The target is a plasmid stabilization system protein from Verrucomicrobiota: MTFEFHPDALDEYQDAASWYEEQRYLLGVEFTQAVEASVAQLLQHPERYQPVGGNTRIFRMKRFPYYLFYRYNEAGQHVRIVAVMHHRRRPDCWRERL

The starting binder is an antibody Fv: VH: QVQLQESGPGLVKPSETLSLTCTVSGFPVTVAVIHWVRQAPGKGLEWLGVIFGSLFTNYNTPFTSRLTISVDTSKNQFSLKLSSVTAADTAVYYCARQANLYLDHWGQGTLVTVSS VL: EIVLTQSPDFQSVTPKEKVTITCRASQSVSDKLHWYQQKPDQSPKLLIKHASTLESGIPSRFSGSGSGTDFTLTINSLEAEDAATYYCQQSYSPAQTFGQGTKLEIK

Structure prediction before any mutation:
């Protein structure tokens, strides 16, 4: 099973991690570790999480108010993280991401 | 204030592993996004890959079997290893910091020559 | 893979003239196109981000335009220090790419 981040999702991840680090020393590290754990979990069973249309599924992080939006290509055994978004944001921007 | 500095051996024999470090300062290394880019003598820029978080990497497809990018946050260092090198891997190697999808700061570069 | 093709490959230029360099993408990259300057024996330096936004500290004689597949870097009044190689870079796809470069020399 392989995975990658869409460049816009990587940018969102970087912005979120940096924001938490500015709030408290090493809080950005806790966020990055939570994202890493979430990716590891969703890769074990990428078909399990709630579909939200457009061949896209949503993974809710436990410790942070963020969603990981992803697409699973079963034939290619590949996952693409298409958004890293605060759950209070409207999730419309990722629909155009390839 | 933002600084990146590559270092490495300069000369590597064919079939061996090329190992480089990028030492950084002036920004929180723990949440940084760092790219590696190389440039063969007289040639253009070639993207190698990116690291973010402690374990997240994305590599340019031709390099996926030979390339490892890692970070040691306690030393403010990013590392690149490229195995099974040939003369085609002779290049100046750069590390660069991502900001909003563009590379806003680059290291000086370090030349690695693969000599048979 | 998104291929970026720059034009021209090389241009000999006279100071104070207007210079135009183009970058054409093999498919749309939206505004995710960035320009870098590389002087001899130096690392690349960011000039233009997101097609048209000038990086802080870059002289206003540099400008960028375009979206989608066709992009232009313009130097309105060339100075001798602008002799360099210029690269475009796309960050639209996970497999990032650079153009082949455009070398400007002073006549």
């Amino acid at each position: 099973m392989t995975f990658e981040f869409h460049p816009d999702a990587l940018d969102e991840y970087q912005d979120a991690a940096s924001w938490y680090e500015e709030q408290r020393y090493l809080l950005g590290v806790e966020f990055t570790q939570a994202v890493e754990a979430s990716v590891a979990q969703l890769l074990q069973h990428p078909e399990r999480y709630q579909p939200v249309g457009g061949n896209t599924r949503i993974f809710r992080m436990k410790r942070f108010p963020y969603y990981l939006f992803y697409r699973y290509n079963e034939a290619g055994q590949h996952v693409r993280i298409v958004a890293v978004m605060h759950h209070r944001r409207r999730p419309d921007c990722w629909r155009e991401r390839l | 204030q933002v600084q990146l500095q590559e270092s490495g051996p300069g000369l590597v024999k064919p079939s061996e592993t090329l190992s480089l470090t990028c030492t950084v300062s002036g920004f929180p290394v723990t949440v940084a996004v760092i790219h590696w880019v190389r440039q063969a003598p007289g040639k253009g820029l070639e993207w190698l890959g990116v690291i973010f978080g402690s374990l997240f990497t994305n590599y340019n497809t031709p390099f996926t079997s030979r390339l490892t990018i890692s970070v040691d946050t306690s030393k403010n260092q990013f590392s690149l290893k490229l195995s099974s090198v040939t003369a085609a891997d002779t290049a100046v190697y750069y590390c660069a910091r991502q900001a909003n999808l563009y590379l806003d700061h680059w290291g000086q570069g370090t030349l690695v020559t693969v000599s048979s | 893979e998104i291929v970026l093709t720059q034009s021209p490959d090389f241009q000999s230029v006279t100071p104070k003239e207007k210079v135009t360099i183009t970058c054409r993408a093999s498919q749309s990259v939206s505004d995710k196109l960035h320009w870098y300057q590389q002087k001899p024996d130096q690392s690349p330096k960011l000039l233009i981000k997101h097609a048209s936004t000038l990086e802080s500290g870059i002289p206003s004689r540099f400008s960028g335009s375009g979206s989608g597949t066709d992009f232009t870097l313009t130097i309105n009044s060339l100075e001798a220090e602008d002799a360099a190689t210029y690269y475009c870079q796309q960050s639209y796809s996970p497999a990032q790419t650079f153009g082949q470069g455009t070398k400007l020399e002073i006549k």

Numbering runs sequentially along each chain, not by an antibody scheme. Binder residues are labelled heavy or light, and all others belong to the target. Every structure and binding outcome here is computed rather than measured.

The site spans a target strand (F3 to F5) and helical stretches from P7 to E21 and G28 to E36. At the start, heavy CDR1 lies across both helices, heavy CDR2 meets a hydrophobic patch and the acidic E36, and heavy CDR3 reaches D11. Light K32 forms a salt bridge with target D8.

The first mutation is heavy F52G, and predicted affinity falls sharply. The original ring rests against target F5, L10 and Y13. Glycine has no side chain to cover that patch, which may be why the variant finds no reliable binding position. The starting sequence remains the working design.

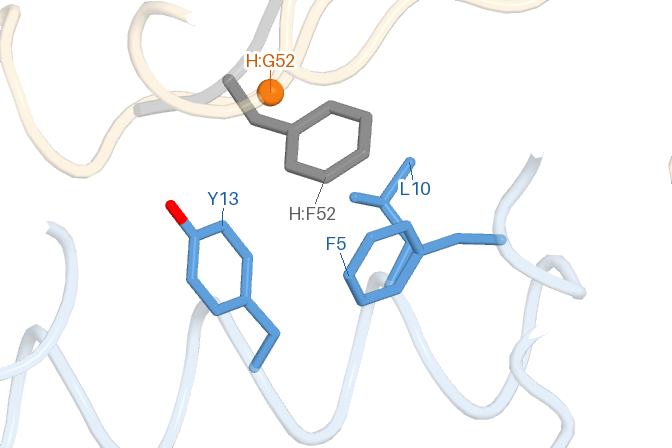
Heavy F52G beside target F5, L10 and Y13, with the old residue gray, the new one orange and the target blue. In every panel, a dashed line is a polar contact in that particular model; some don't hold up in repeat predictions, and the text doesn't count them.

Heavy P28L appears to improve predicted binding. Proline only grazes target E21, whereas leucine reaches far enough to lie against it, plausibly along the nonpolar part of the glutamate. Contacts also shift around heavy F52 and F56, so the benefit may not be purely local. The mutation is kept.

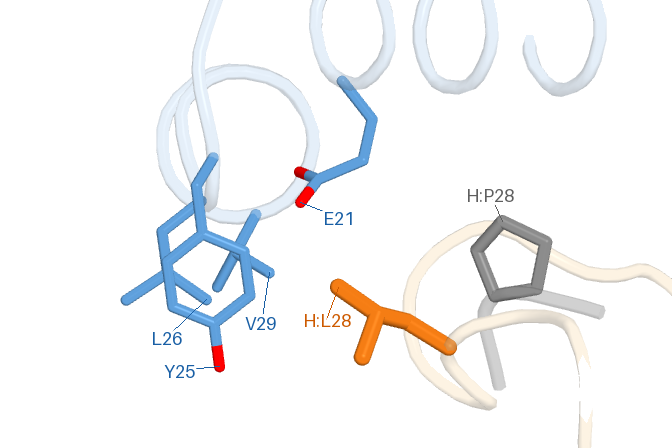
Heavy P28L with target E21, Y25, L26 and V29.

Given heavy F52P with light K32R and P94S, the variant is expected to fall far short of the working design. No dependable complex emerges. The replaced residues had met the target's hydrophobic patch, D8 and P7, respectively. Losing the ring is a likely cause, as with glycine, though the light mutations may contribute.

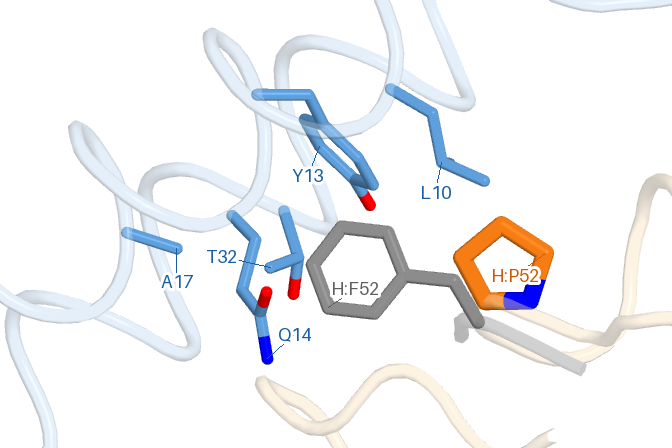
Heavy F52P with target L10, Y13, Q14, A17 and T32.

The variant with heavy T30I, V31I and V33L performs better than the working design in the predictions, and replaces it. Heavy I30 still meets target V29, and heavy L33 still meets L10 and Q14. Heavy I31 adds contact with target E21 but gives up a backbone hydrogen bond to S18. Slightly larger aliphatic side chains probably fit the helices more closely, although no single mutation can be credited.

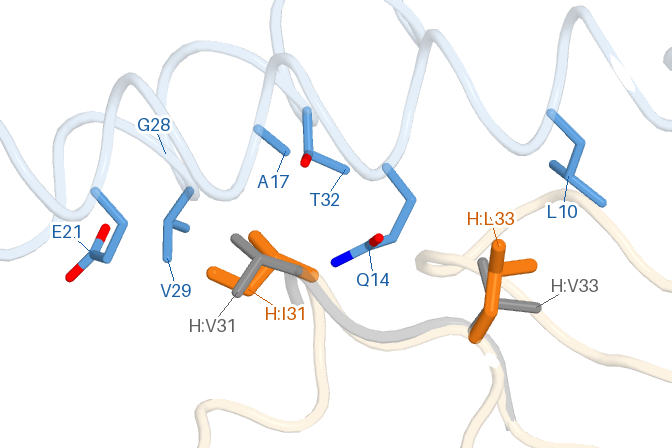
Heavy V31I and V33L with target L10, Q14, A17, E21 and G28.

Heavy L28S and I31Y come with light S91M, and computed affinity drops steeply. Heavy Y31 adds hydrogen bonds to target E21 and the V29 backbone, but heavy S28 lets go of E21, heavy I30 leaves V29, and heavy S54 loses its bonds to E36. Light residue 91 stays peripheral. The bulky tyrosine may displace its neighbors, costing more than its new bonds repay.

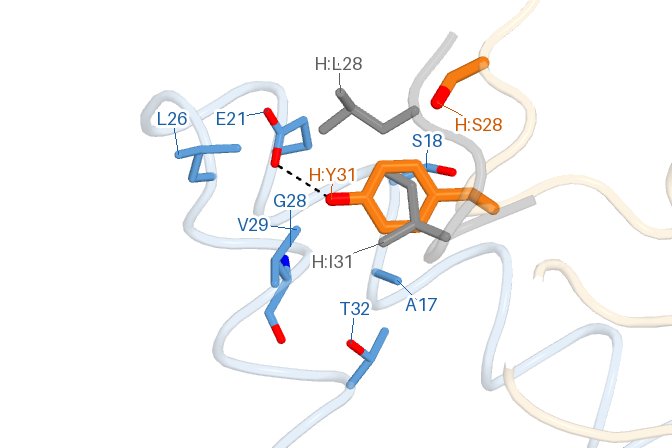
Heavy I31Y and L28S with target A17, E21, G28, V29 and T32.

Light P94S appears to strengthen modelled binding and joins the working design. Proline sits against target P7, while serine only brushes E4, F5, P7 and R80. These contacts do not explain the gain.

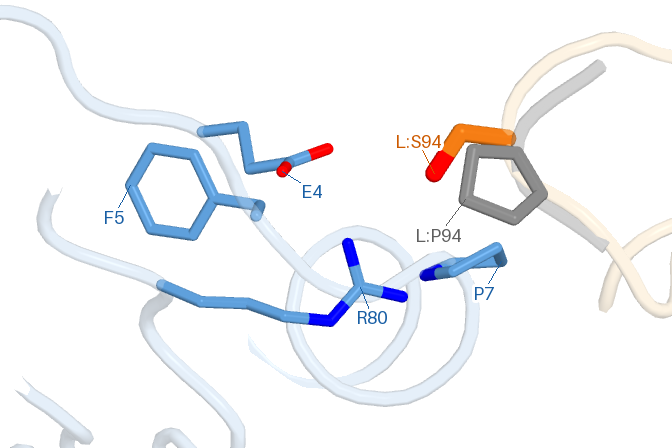
Light P94S with target E4, F5, P7 and R80.

With heavy F52P and F56M plus light S94K, binding is expected to be far weaker than the working design's. Heavy F52 had covered target L10, Y13 and Q14, and heavy F56 the strand and L10. Removing both rings plausibly explains why no credible complex forms, and the lysine's effect cannot be separated.

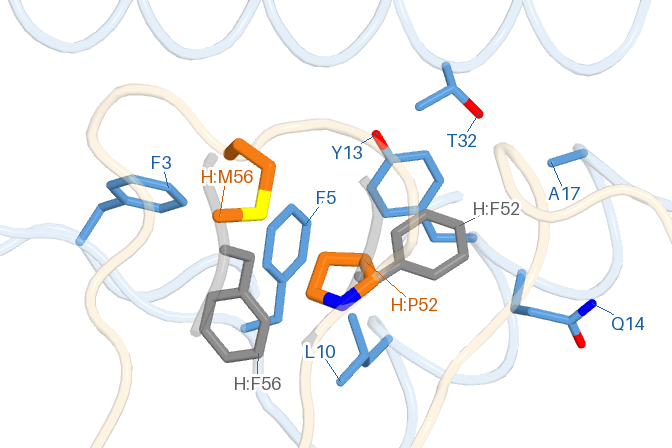
Heavy F56M and F52P, laid onto the earlier design's pose, with target F3, F5, L10, Y13 and Q14.

The heavy F52A variant fares worse than the working design in predicted binding. Alanine keeps contact with target L10 but not Y13 or Q14, and backbone hydrogen bonds from heavy I31 and S54 disappear. A methyl group seems to replace only part of what the ring provides.

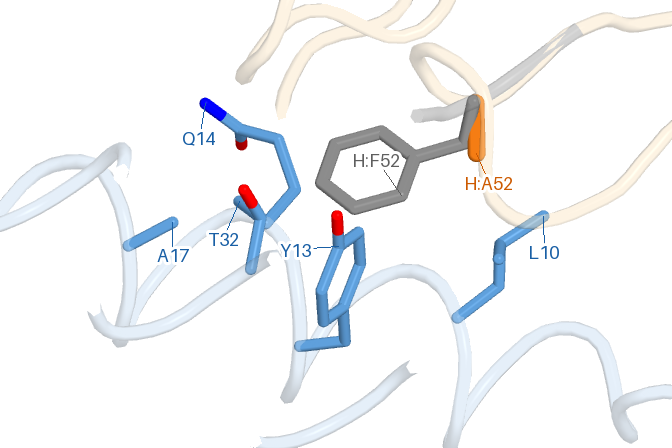
Heavy F52A with target L10, Y13, Q14, A17 and T32.

The binder next takes heavy F56Y, and its predicted affinity holds steady. Tyrosine lies against the same target residues, F3, E4, F5 and L10, and adds a hydrogen bond to the F5 backbone. That bond may only repay the cost of taking polar groups out of water. The working design keeps phenylalanine.

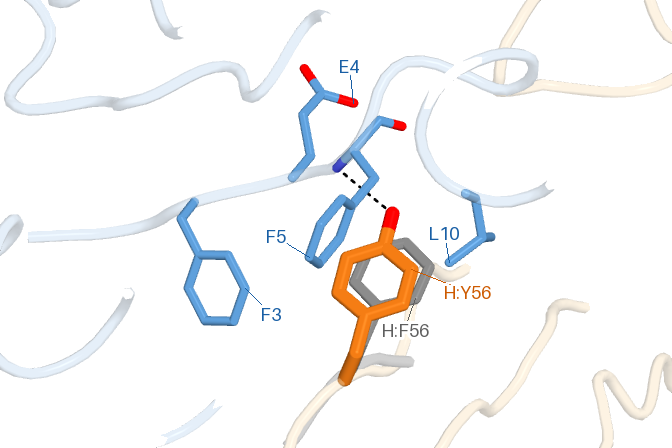
Heavy F56Y with target F3, E4, F5 and L10.

Heavy L55R appears to impair computed binding severely. Leucine rests against target E36 and bonds to it through the backbone. Arginine merely skims E36 and A40, forming no salt bridge, and heavy F56 slides off target E4 and L10. An opposite charge nearby seems of little use without suitable geometry.

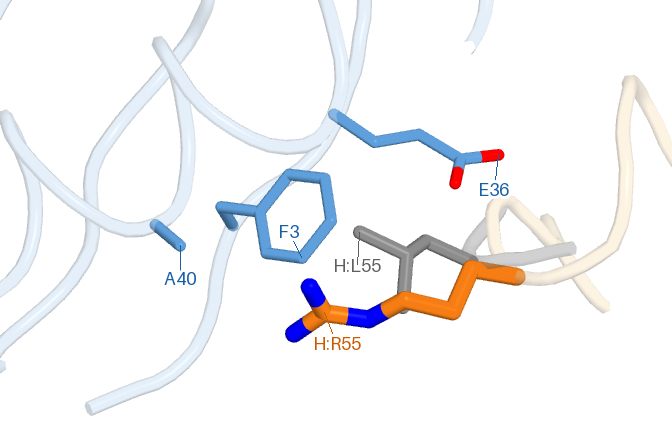
Heavy L55R with target F3, E36 and A40.

Given heavy F52A, Q98E and L101F, the variant is expected to trail the working design. Heavy A52 retains only target Y13, and heavy E98 brings a negative charge close to target D11. Heavy F101 gains contact with target D8 but loses its backbone bond to D11. Lost packing and charge repulsion could both contribute.

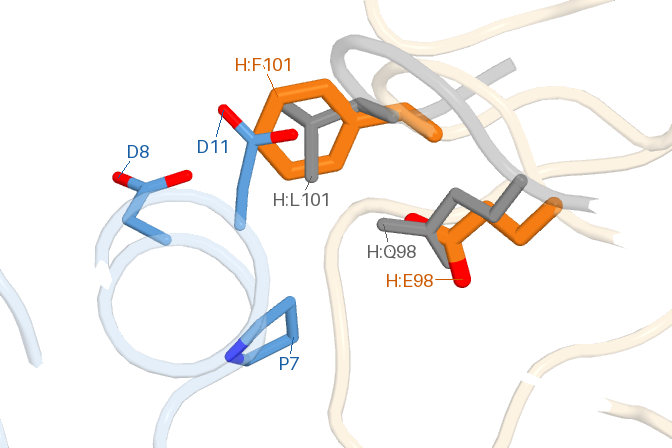
Heavy L101F and Q98E with target P7, D8 and D11.

The variant with heavy I30T, F52S and L101F performs far worse than the working design in the modelling, with no trustworthy placement on the target. The old residues had met target V29, the hydrophobic patch, and P7 and D11, respectively. A small polar serine facing that patch is the likeliest cause, though it is not isolated.

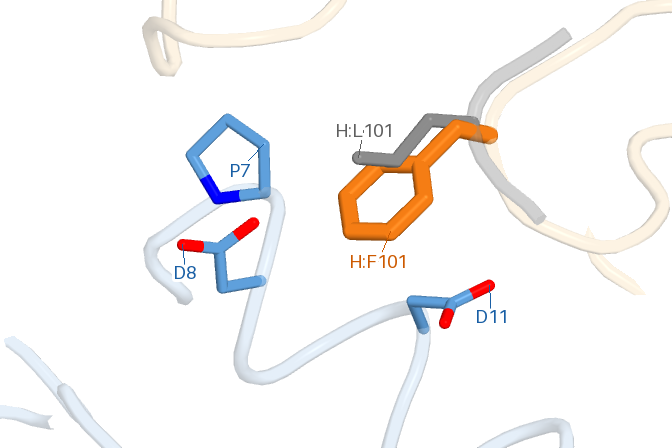
Heavy L101F with target P7, D8 and D11.

Heavy L55V, F56I and N100M modify the binder together, and predicted affinity falls a long way. Heavy V55 still touches target E36, and heavy M100 keeps the backbone bond to D11. However, heavy I56 leaves target F3 and E4 for Y13, and heavy residues 54 and 55 lose their hydrogen bonds to E36. The beta-branched replacements may seat the loop poorly.

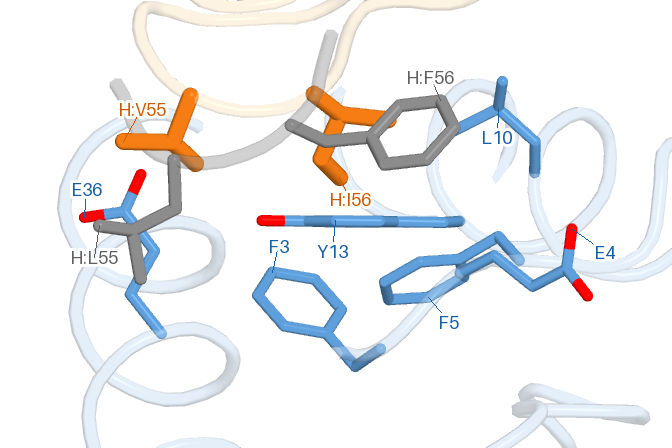
Heavy F56I and L55V with target F3, E4, F5, L10, Y13 and E36.

Heavy S54R, F56Y and A99K together appear to improve predicted binding, and all are carried forward. Heavy R54 keeps the backbone bond to target E36, lies against it and forms a salt bridge in place of serine's side-chain hydrogen bond. Heavy Y56 preserves the ring's contacts, and heavy K99, like alanine, hardly reaches target D11. Since the tyrosine alone makes no difference, arginine is the probable contributor, though lysine's charge may also suit this acidic surface.

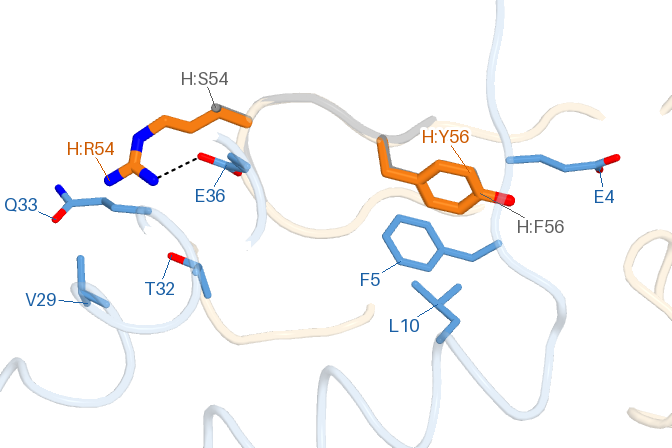
Heavy F56Y and S54R with target E4, F5, L10, T32 and E36.

With heavy I31V, R54E and L55G, the variant is expected to bind less well than the working design. Heavy E54 loses the salt bridge and puts an acid near target E36. Heavy V31 no longer reaches target E21 or V29, and heavy G55 trades side-chain contact with E36 for a backbone bond. Any of these could weaken the interface.

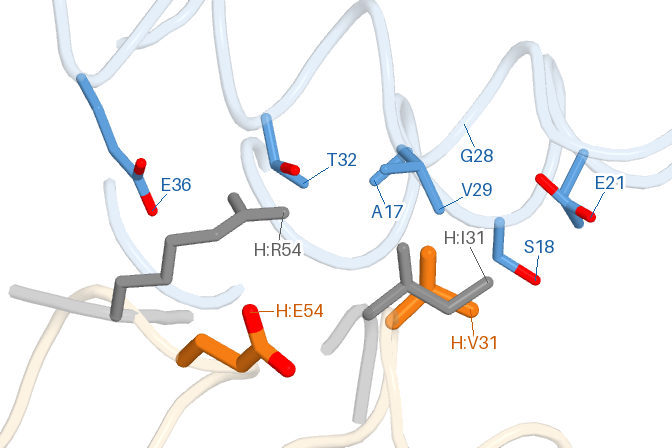
Heavy I31V and R54E with target A17, S18, E21, V29 and E36.

The variant with heavy I30T and Y56F plus light S93R does worse in predicted binding, so the working design stands. Heavy T30 loosens its contact with target V29, and heavy R54 fits less closely against E36. Heavy F56 keeps the same partners, and light R93 remains at the margin. The loss at V29 is a reasonable but untested explanation.

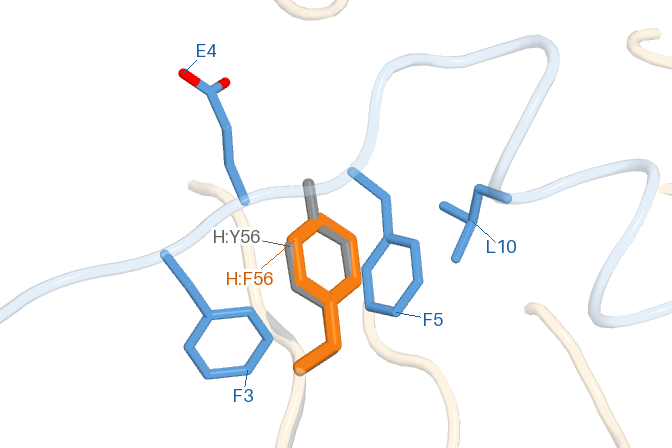
Heavy Y56F with target F3, E4, F5 and L10.

The best design carries heavy P28L, T30I, V31I, V33L, S54R, F56Y and A99K with light P94S. Its interface is confidently modelled, and it is predicted to bind far better than the start: VH: QVQLQESGPGLVKPSETLSLTCTVSGFLVIIALIHWVRQAPGKGLEWLGVIFGRLYTNYNTPFTSRLTISVDTSKNQFSLKLSSVTAADTAVYYCARQKNLYLDHWGQGTLVTVSS VL: EIVLTQSPDFQSVTPKEKVTITCRASQSVSDKLHWYQQKPDQSPKLLIKHASTLESGIPSRFSGSGSGTDFTLTINSLEAEDAATYYCQQSYSSAQTFGQGTKLEIK

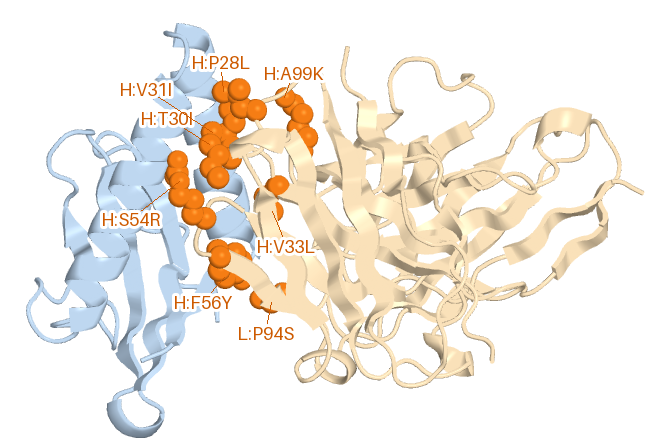
The final complex, with the target pale blue, the binder pale orange and side chains that differ from the start as orange spheres.

For this target, the predictions favor aromatic rings at the center: phenylalanine at heavy 52 over target L10, Y13 and Q14, and phenylalanine or tyrosine at heavy 56 along the strand. They favor leucine at heavy 28 and 33 and isoleucine at heavy 30 and 31 against the helices. Target E36 is best met by arginine at heavy 54 beside leucine at heavy 55. Heavy N100 and L101 hold target D11 through their backbones, light K32 pairs with D8, and serine is preferred to proline at light 94 for unclear reasons.

The predictions disfavor shrinking heavy 52 or placing arginine at heavy 55. Less certainly, because these mutations came in groups, they also disfavor acids near target D11 or E36, tyrosine at heavy 31, small polar residues at heavy 28 or 30, and loss of the ring at heavy 56.